The target was the bacterial ribosome maturation factor RimM.

Target sequence: MGVHEAKAYVGSLCEITWKDRAGNTHVTLATIEDARYVPLYGAYLITDAEDIRLDQVVAIQVAEVAMQKAA

Starting nanobody, numbered sequentially along the chain: EVQLQASGGGLVQAGGSLRLSCAASGSNFDMYMSAWYRQSPGKERELVAKSSGTRTSYADSVKGRFTISNDAAKNTVDLQMNSLKPEDTAVYYCNAIFRLLDTGSRKYVAVWGQGTQVTVSS

Modelled complex:
């Protein structure tokens, strides 16, 4: 996924599926604040939880969150 | 069903401190994101502090004075409020996003706690 494609998610709460260097799969729930090329480091998702390298991202899906009704 | 219970509000003099606590109750859940909001009369509810993953963020008006923290063993999210000012007077609400573990799918639910009043006198 390229930076321009990832920018479509800016402002959305997403499930971000990514693989670490050891090949383990992770799912991070985060609001994507930006997607950009960081000089000397490469392309990243900038989120409110952690920054994730775009080359490690497997999928981005907008999270569906239901509001729990008051009792 | 998951419930959030906010507590710790009260009356305090300017310069004082309060610690708000928000406790999650229920079964078969993970808590992912938590936040404290506040609302003064005639104003919109505003975000005060947020905890997500390994990061925290704060409204500019409370940076350096307020600290959000989580205790996974107690399923609580706390807001330590120091150097309180009259402008901090508001009803404080906690909010969190939970994943329900007893389903086979990734379903999230957002839950609000009832408000707790904080009043700061000069």
């Amino acid at each position: 996924m390229g930076v321009h494609e990832a920018k479509a998610y800016v402002g959305s709460l997403c499930e971000i599926t990514w693989k670490d260097r050891a090949g383990n799969t992770h799912v991070t729930l985060a609001t994507i604040e930006d997607a950009r090329y960081v000089p000397l480091y490469g392309a990243y998702l900038i989120t409110d939880a952690e920054d994730i390298r775009l080359d490690q991202v497997v999928a981005i899906q907008v999270a569906e969150v239901a509001m729990q009704k008051a009792a | 069903e998951v419930q959030l219970q906010a507590s710790g509000g009260g009356l305090v003099q300017a310069g004082g401190s309060l610690r708000l606590s928000c406790a999650a109750s229920g079964s078969n859940f993970d808590m992912y994101m938590s936040a404290w909001y506040r609302q003064s009369p005639g104003k919109e509810r505003e975000l005060v502090a947020k905890s997500s993953g390994t990061r925290t963020s704060y409204a500019d008006s409370v940076k350096g004075r307020f600290t959000i923290s989580n205790d996974a063993a107690k399923n609580t999210v706390d807001l330590q409020m120091n150097s309180l000012k009259p402008e901090d007077t508001a009803v404080y609400y906690c909010n969190a996003i939970f994943r329900l573990l007893d389903t086979g799918s990734r379903k999230y639910v957002a839950v609000w706690g009832q408000g707790t009043q904080v009043t700061v006198s000069s």

Every structure and binding outcome here came from computation, and none was measured.

The first variant combined Met33→Ile in CDR1 with Ser52→Ala and Arg55→Lys in CDR2. Met33 had rested on target Leu13 and Leu29, and Ser52 on target Asp48 and Ala49. Arg55 had lain along the target's Thr47–Glu50 stretch and formed a salt bridge with its Asp51. The thing to know about these edits is that they strengthened the predicted interaction, making this variant the parent. Lys55 kept the arginine's contacts and added a backbone hydrogen bond to target Ala49. Ile33 retained only Leu29 and Ala52 only Ala49, while binder Ile97 also reached Leu29. The more compact side chains may have let CDR2 settle closer.

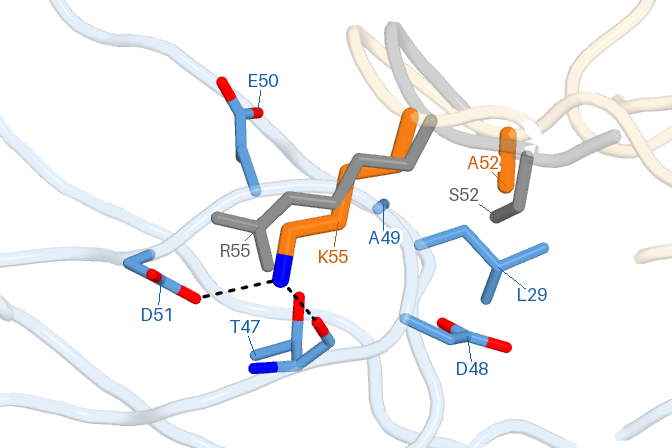
Arg55→Lys and Ser52→Ala by target Thr47–Asp51, with old side chains gray, new ones orange and target residues blue. Only one of the repeated predictions is pictured each time, with dashes for its possible hydrogen bonds; only those that persist from model to model count as bonds in the text.

Next came Ala52→Val, Ile97→Tyr and Arg106→Ser, at positions that had touched target Ala49, Leu29 and Glu15, respectively. With these edits, engagement was predicted to be impaired. Val52 added target Asp48, Tyr97 shifted to target Leu13 and Val65, and Ser106 hydrogen-bonded to Glu15. However, binder Thr54 and Lys55 lost their hydrogen bonds to the Ala49 backbone, so the added bulk may have displaced CDR2.

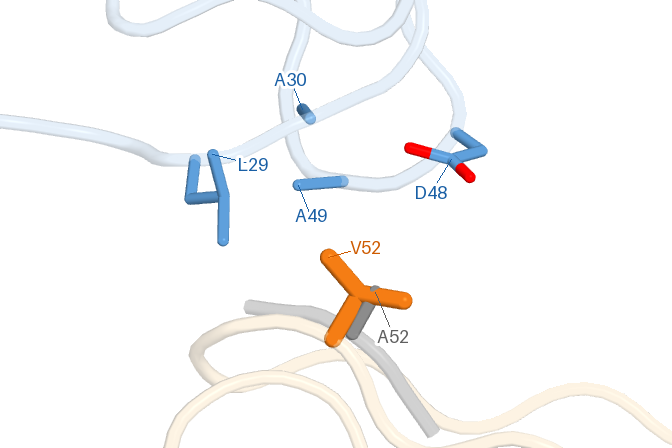
Ala52→Val near target Asp48 and Ala49.

Arg106→Lys, Tyr108→Lys and Val111→Thr all fell in CDR3. Arg106 had touched target Glu15, and Val111 target Gln68. Tyr108 had sat among target Leu29, Ala63 and Val65, hydrogen-bonding to Glu15 and the target backbone. The computed outcome was a large loss. The binder could not be placed reliably, leaving no contacts to interpret. Removal of the aromatic ring was the likeliest cause, though it was not tested alone.

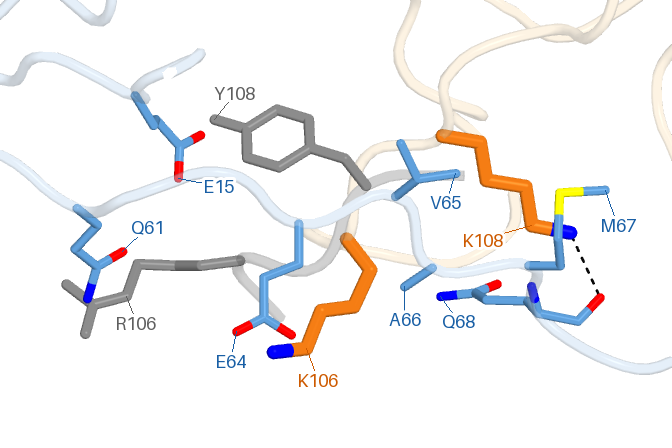
Tyr108→Lys and Arg106→Lys with target Glu15 and Glu64–Gln68.

Tyr32→Gln, Thr54→Lys and Arg106→Leu followed. Tyr32 had leaned on target Leu29, Thr54 had hydrogen-bonded to the backbone of target Ala49, and Arg106 had met target Glu15. Predicted binding showed a gain over the parent, and all three edits were carried forward. Lys54 kept the backbone pairing and added a salt bridge to target Glu50, while Gln32 stayed on Leu29. Leu106 only grazed target Ala66, but neighboring binder Lys107 now paired with Glu15. Better charge matching on this acidic surface plausibly helped.

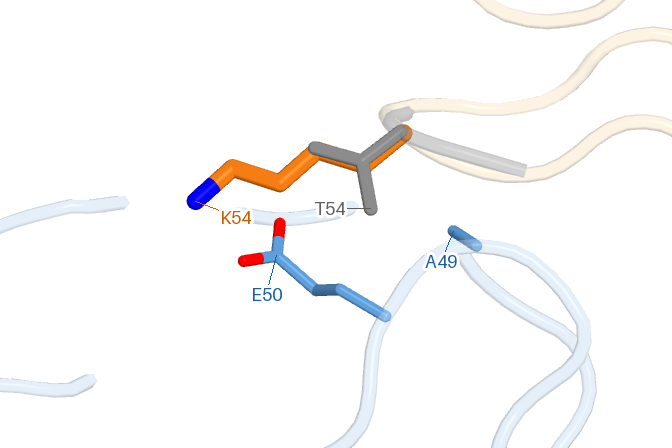
Thr54→Lys beside target Ala49 and Glu50.

Lys50→Arg, Lys55→Arg and Lys107→Pro replaced lysines that had formed salt bridges with target Asp48, Asp51 and Glu15, respectively. Once they were made, the modeled interaction was undermined. Both arginines kept their bridges, although Arg50 fitted less closely against Asp48, and Pro107 made no lasting contact. The poorer fit or proline's constraint on CDR3 could have been responsible.

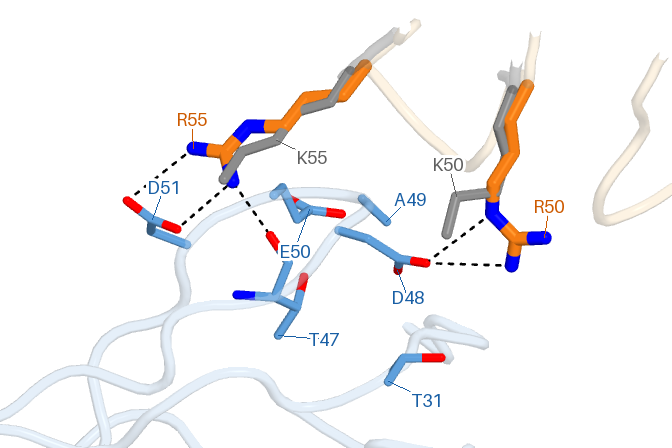
Lys55→Arg and Lys50→Arg along target Thr47–Asp51.

Another variant carried Ile33→Pro, Gly53→Tyr and Leu106→Phe. Ile33 had pressed against target Leu29, whereas Gly53 and Leu106 had only brushed target Ala49 and Ala66. The modeled complex suggested much looser binding than the parent's. Tyr53 gained target Ala49 and Glu50, and Phe106 covered target Glu64–Ala66. Yet Pro33 scarcely reached Leu29, binder Gln32 left it, and binder Lys50 and Glu1 lost packing too. Proline may have distorted CDR1 at a cost the new aromatic contacts could not repay.

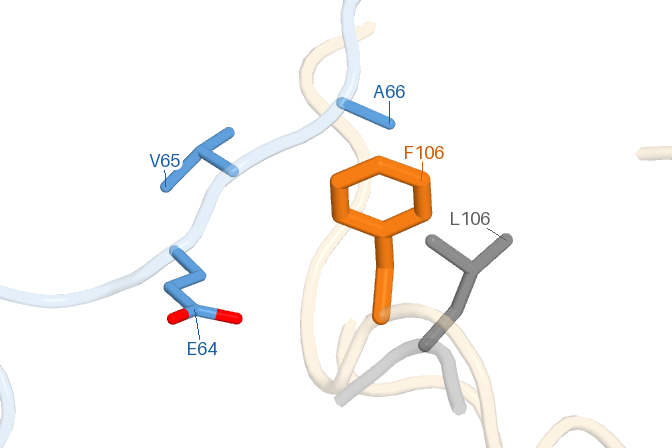
Leu106→Phe beside target Glu64, Val65 and Ala66.

Asn28→Gly, Lys107→Arg and Ala110→Gln were tried together. Asn28 had lacked a stable partner, Lys107 had paired with target Glu15, and Ala110 had touched target Met67 while bonding backbone to backbone with target Ala66 and Gln68. These edits left the predicted interaction about where it was, and the parent stayed. Arg107 kept the salt bridge and Gln110 reproduced alanine's contacts, as would be expected if position 110 worked mainly through its backbone.

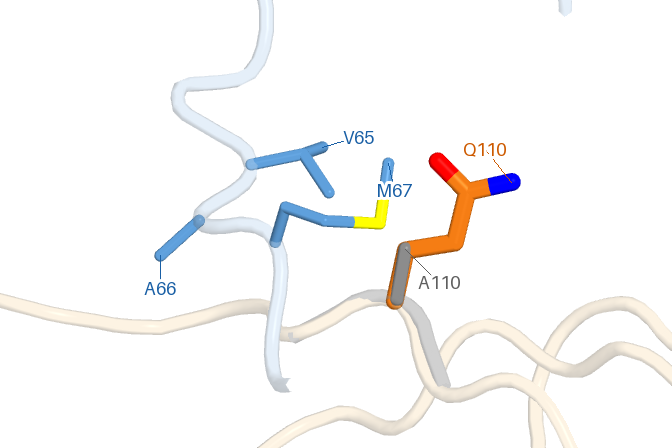
Ala110→Gln next to target Val65, Ala66 and Met67.

Ile33→Val, Lys50→Arg and Arg99→Ser altered the contact with target Leu29, the salt bridge to target Asp48 and a glancing touch on target Val27. With these changes, engagement was expected to suffer. Arg50 held on to Asp48, but Val33 hardly reached Leu29, Ser99 had no regular partner, and binder Ala52 slipped off Asp48. Thinner hydrophobic cover over Leu29 was one plausible cause.

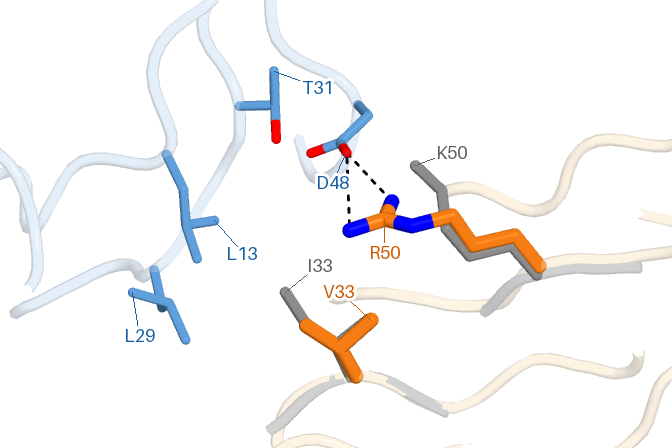
Lys50→Arg and Ile33→Val with target Leu13, Leu29 and Asp48.

Then came Lys54→Tyr, Arg99→Met and Lys107→Ser. The lysines had paired with target Glu50 and Glu15, and Arg99 had skimmed target Val27. The outcome for predicted engagement was a loss. Tyr54 kept the backbone bond and still lay against Glu50, while Met99 and Ser107 made no persistent contact. Binder Leu106 moved onto Glu15, but neutral packing probably could not replace the charge pairs.

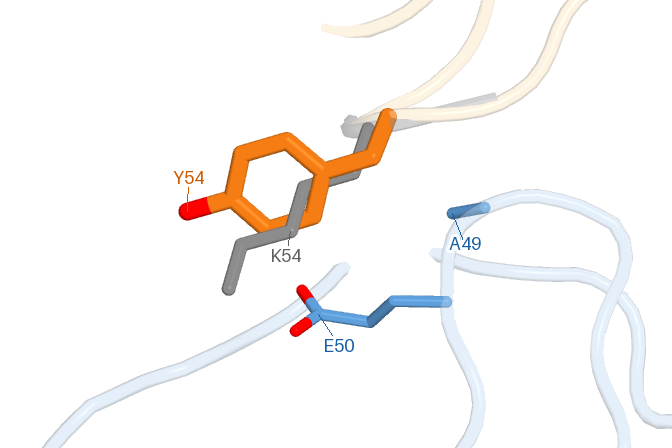
Lys54→Tyr by target Ala49 and Glu50.

Gln32→Ser, Lys50→Ala and Lys54→Arg changed a residue resting on target Leu29 and the lysines paired with target Asp48 and Glu50. Computed binding fell far below the parent's. Ser32 barely met Leu29, Ala50 lost the target, and Arg54 kept only its backbone bond. Losing both salt bridges likely mattered, and a positive charge at position 54 had not been enough to preserve the Glu50 pairing.

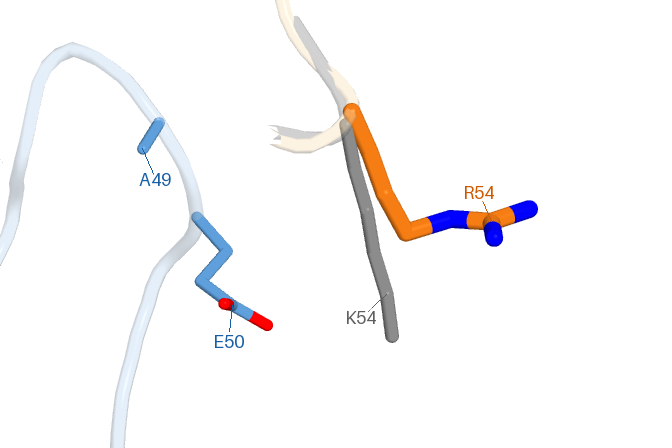
Lys54→Arg with target Ala49 and Glu50.

The next edits were Lys50→Phe, Tyr108→Phe and Val109→Ser. Lys50 had paired with target Asp48, Tyr108 had hydrogen-bonded to target Glu15 from its hydrophobic seat, and Val109 had touched target Gln68. Once they were made, the predicted interaction was severely undermined, and no dependable binding geometry emerged. Phenylalanine offered neither lysine's charge nor tyrosine's hydroxyl, but those losses could not be separated from each other or from the serine edit.

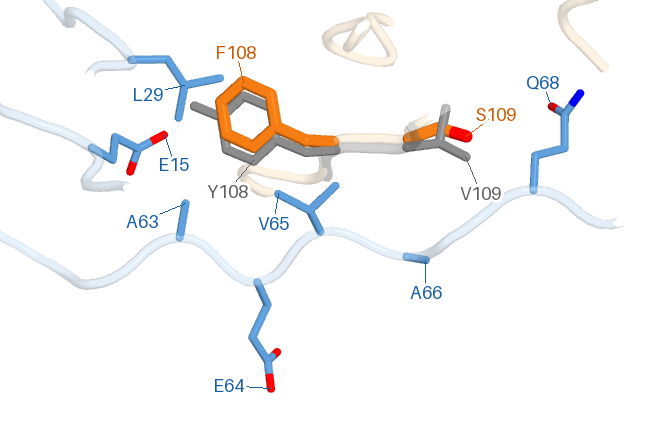
Tyr108→Phe and Val109→Ser, overlaid on the parent's pose, near target Glu15, Leu29, Val65 and Gln68.

Ile33→Leu, Lys54→Tyr and Tyr108→Asn replaced two residues that had covered target Leu29 and the lysine paired with target Glu50. The model pointed to far looser binding. Asn108 still hydrogen-bonded to target Glu15 and the target backbone, but neither it nor Leu33 held Leu29. The salt bridges from binder positions 54 and 107 also went. Binder Ile97 and Arg99 stepped in at Leu29 and Glu15, apparently without making up for the missing ring and charge.

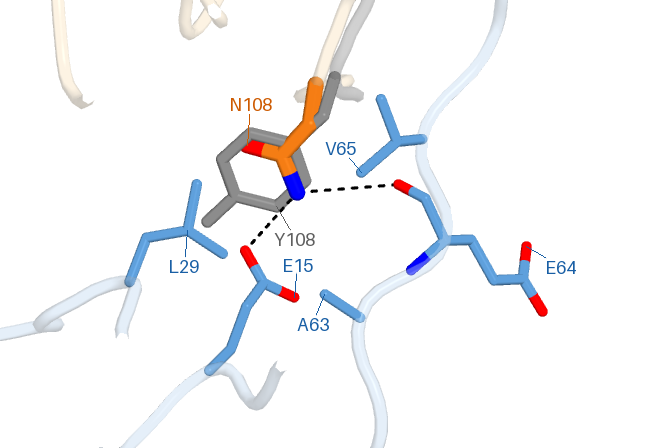
Tyr108→Asn among target Glu15, Leu29 and Ala63–Val65.

Gly53→Ser, Leu106→Ile and Tyr108→Arg changed two marginal contacts, with target Ala49 and Ala66, plus the tyrosine between target Glu15, Leu29 and Val65. This set greatly weakened the predicted interaction. Ser53 hydrogen-bonded to target Glu50, and Ile106 grazed Glu15. Arg108 kept much of the tyrosine's packing and formed a salt bridge with Glu15, while binder Lys107 lost its own and binder Val109 left target Gln68. The contacts did not explain so large a drop, though a flexible cation may have suited this site less than a flat ring.

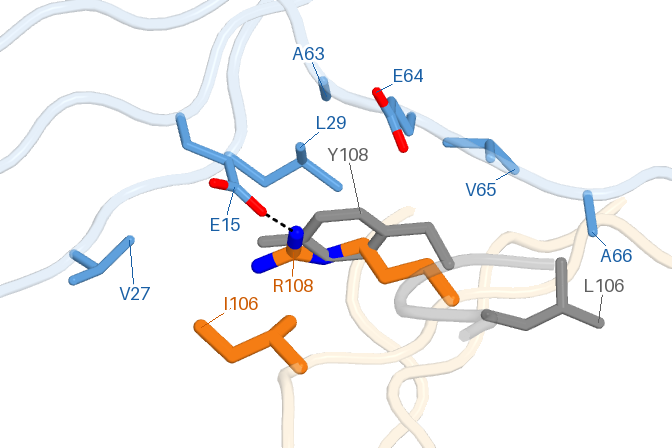
Tyr108→Arg and Leu106→Ile near target Glu15, Val27, Leu29 and Val65.

Ile33→Leu, Leu106→Ile and Lys107→Gly replaced residues that had rested on target Leu29, brushed target Ala66 and paired with target Glu15. On taking these edits, the binder was predicted to engage less well. None of the new residues kept a stable contact. Leucine had again missed Leu29, suggesting that shape mattered at position 33 as well as hydrophobicity.

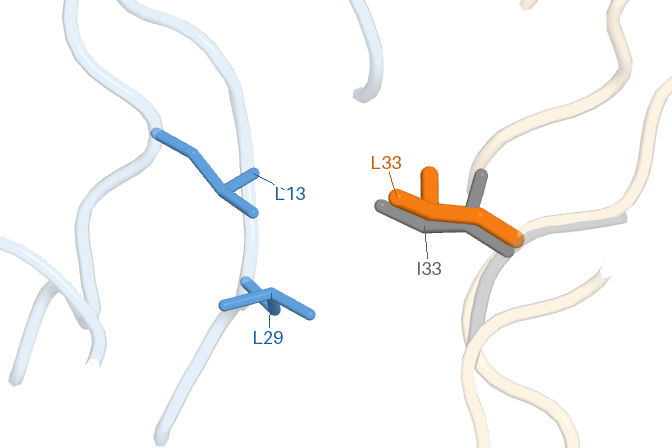
Ile33→Leu by target Leu13 and Leu29.

Leu100→Tyr, Leu101→Gly and Ala110→Glu came next. Neither leucine had held a lasting contact, while Ala110 had paired with the backbone of target Ala66 and Gln68 and touched target Met67. The predicted outcome was an improvement, and this variant became the parent. Glu110 kept alanine's contacts, and Tyr100 and Gly101 stayed off the target. Binder Arg99 now hydrogen-bonded to the backbone of target Val27, and binder Leu106 settled against that valine, although some contacts went, including Lys107's salt bridge to target Glu15. CDR3 may have rearranged favorably, but no single edit could be credited.

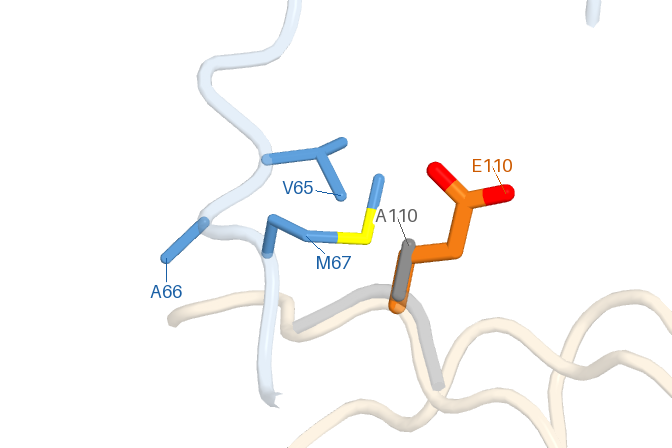
Ala110→Glu alongside target Val65, Ala66 and Met67.

Ile33→Tyr, Lys54→Val and Val109→Leu changed the partners of target Leu29, Glu50 and Gln68, respectively. Modeled binding showed a loss relative to the parent. Tyr33 spread over target Leu13, Leu29 and Ala30 and hydrogen-bonded to the target's Asp48 and Thr31 backbone, while Leu109 added target Ala66. Val54 still touched Glu50 but could not form the salt bridge, which may have outweighed those additions.

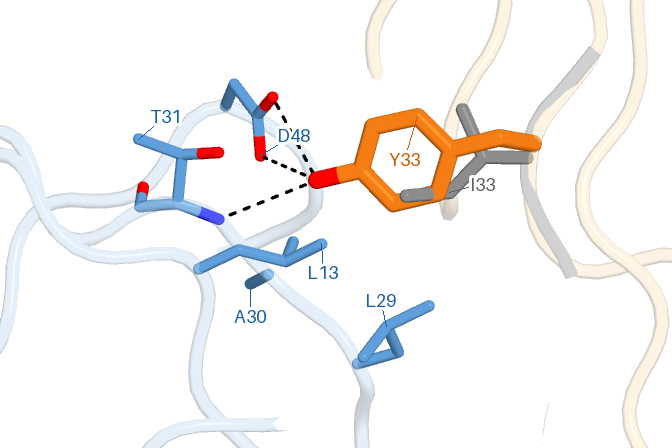
Ile33→Tyr with target Leu13, Leu29–Thr31 and Asp48.

The best design overall carried Tyr32→Gln, Met33→Ile, Ser52→Ala, Thr54→Lys, Arg55→Lys, Leu100→Tyr, Leu101→Gly, Arg106→Leu and Ala110→Glu. It was predicted to bind far better than the starting nanobody, with a confidently modeled interface.

Final sequence: EVQLQASGGGLVQAGGSLRLSCAASGSNFDMQISAWYRQSPGKERELVAKSAGKKTSYADSVKGRFTISNDAAKNTVDLQMNSLKPEDTAVYYCNAIFRYGDTGSLKYVEVWGQGTQVTVSS

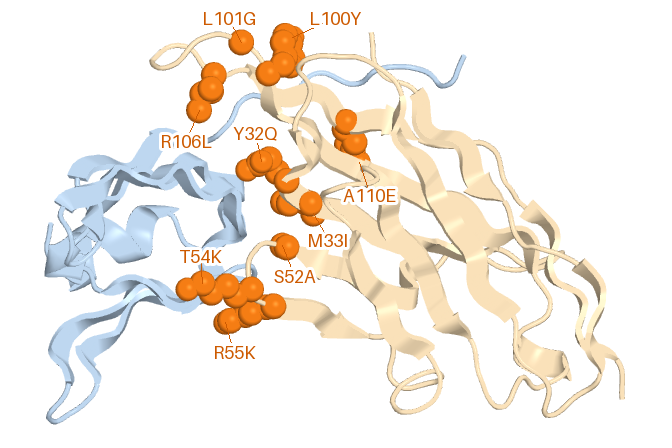
The whole final complex, with the target pale blue, the binder pale orange and side chains that differ from the start as orange spheres.

Because edits always came in groups, the preferences at single positions remained inferences. In CDR2, the predictions favored lysines at 50, 54 and 55, facing target Asp48, Glu50 and Asp51, with small residues at 52 and 53 and intact backbone bonds to target Ala49. Over the hydrophobic patch around target Leu29, they favored binder Ile33 and Tyr108, supported by Gln32 and Ile97. The tyrosine supplied both a ring for packing and a hydrogen bond to target Glu15, and every variant that replaced it was predicted to be far worse.

Binder residues 108–111 ran along target Ala66–Gln68, held partly by backbone bonds, and position 110 accommodated alanine, glutamine or glutamate. A positive residue at 107 was favored, although the best design did without its salt bridge and reached target Val27 through binder Arg99 and Leu106.

The predictions argued against removing the CDR2 charges, assuming arginine could stand in for lysine, reshaping Ile33, replacing Tyr108 or putting proline at 33 or 107. Extra contacts from bulky side chains did not rescue variants that had lost the established ones.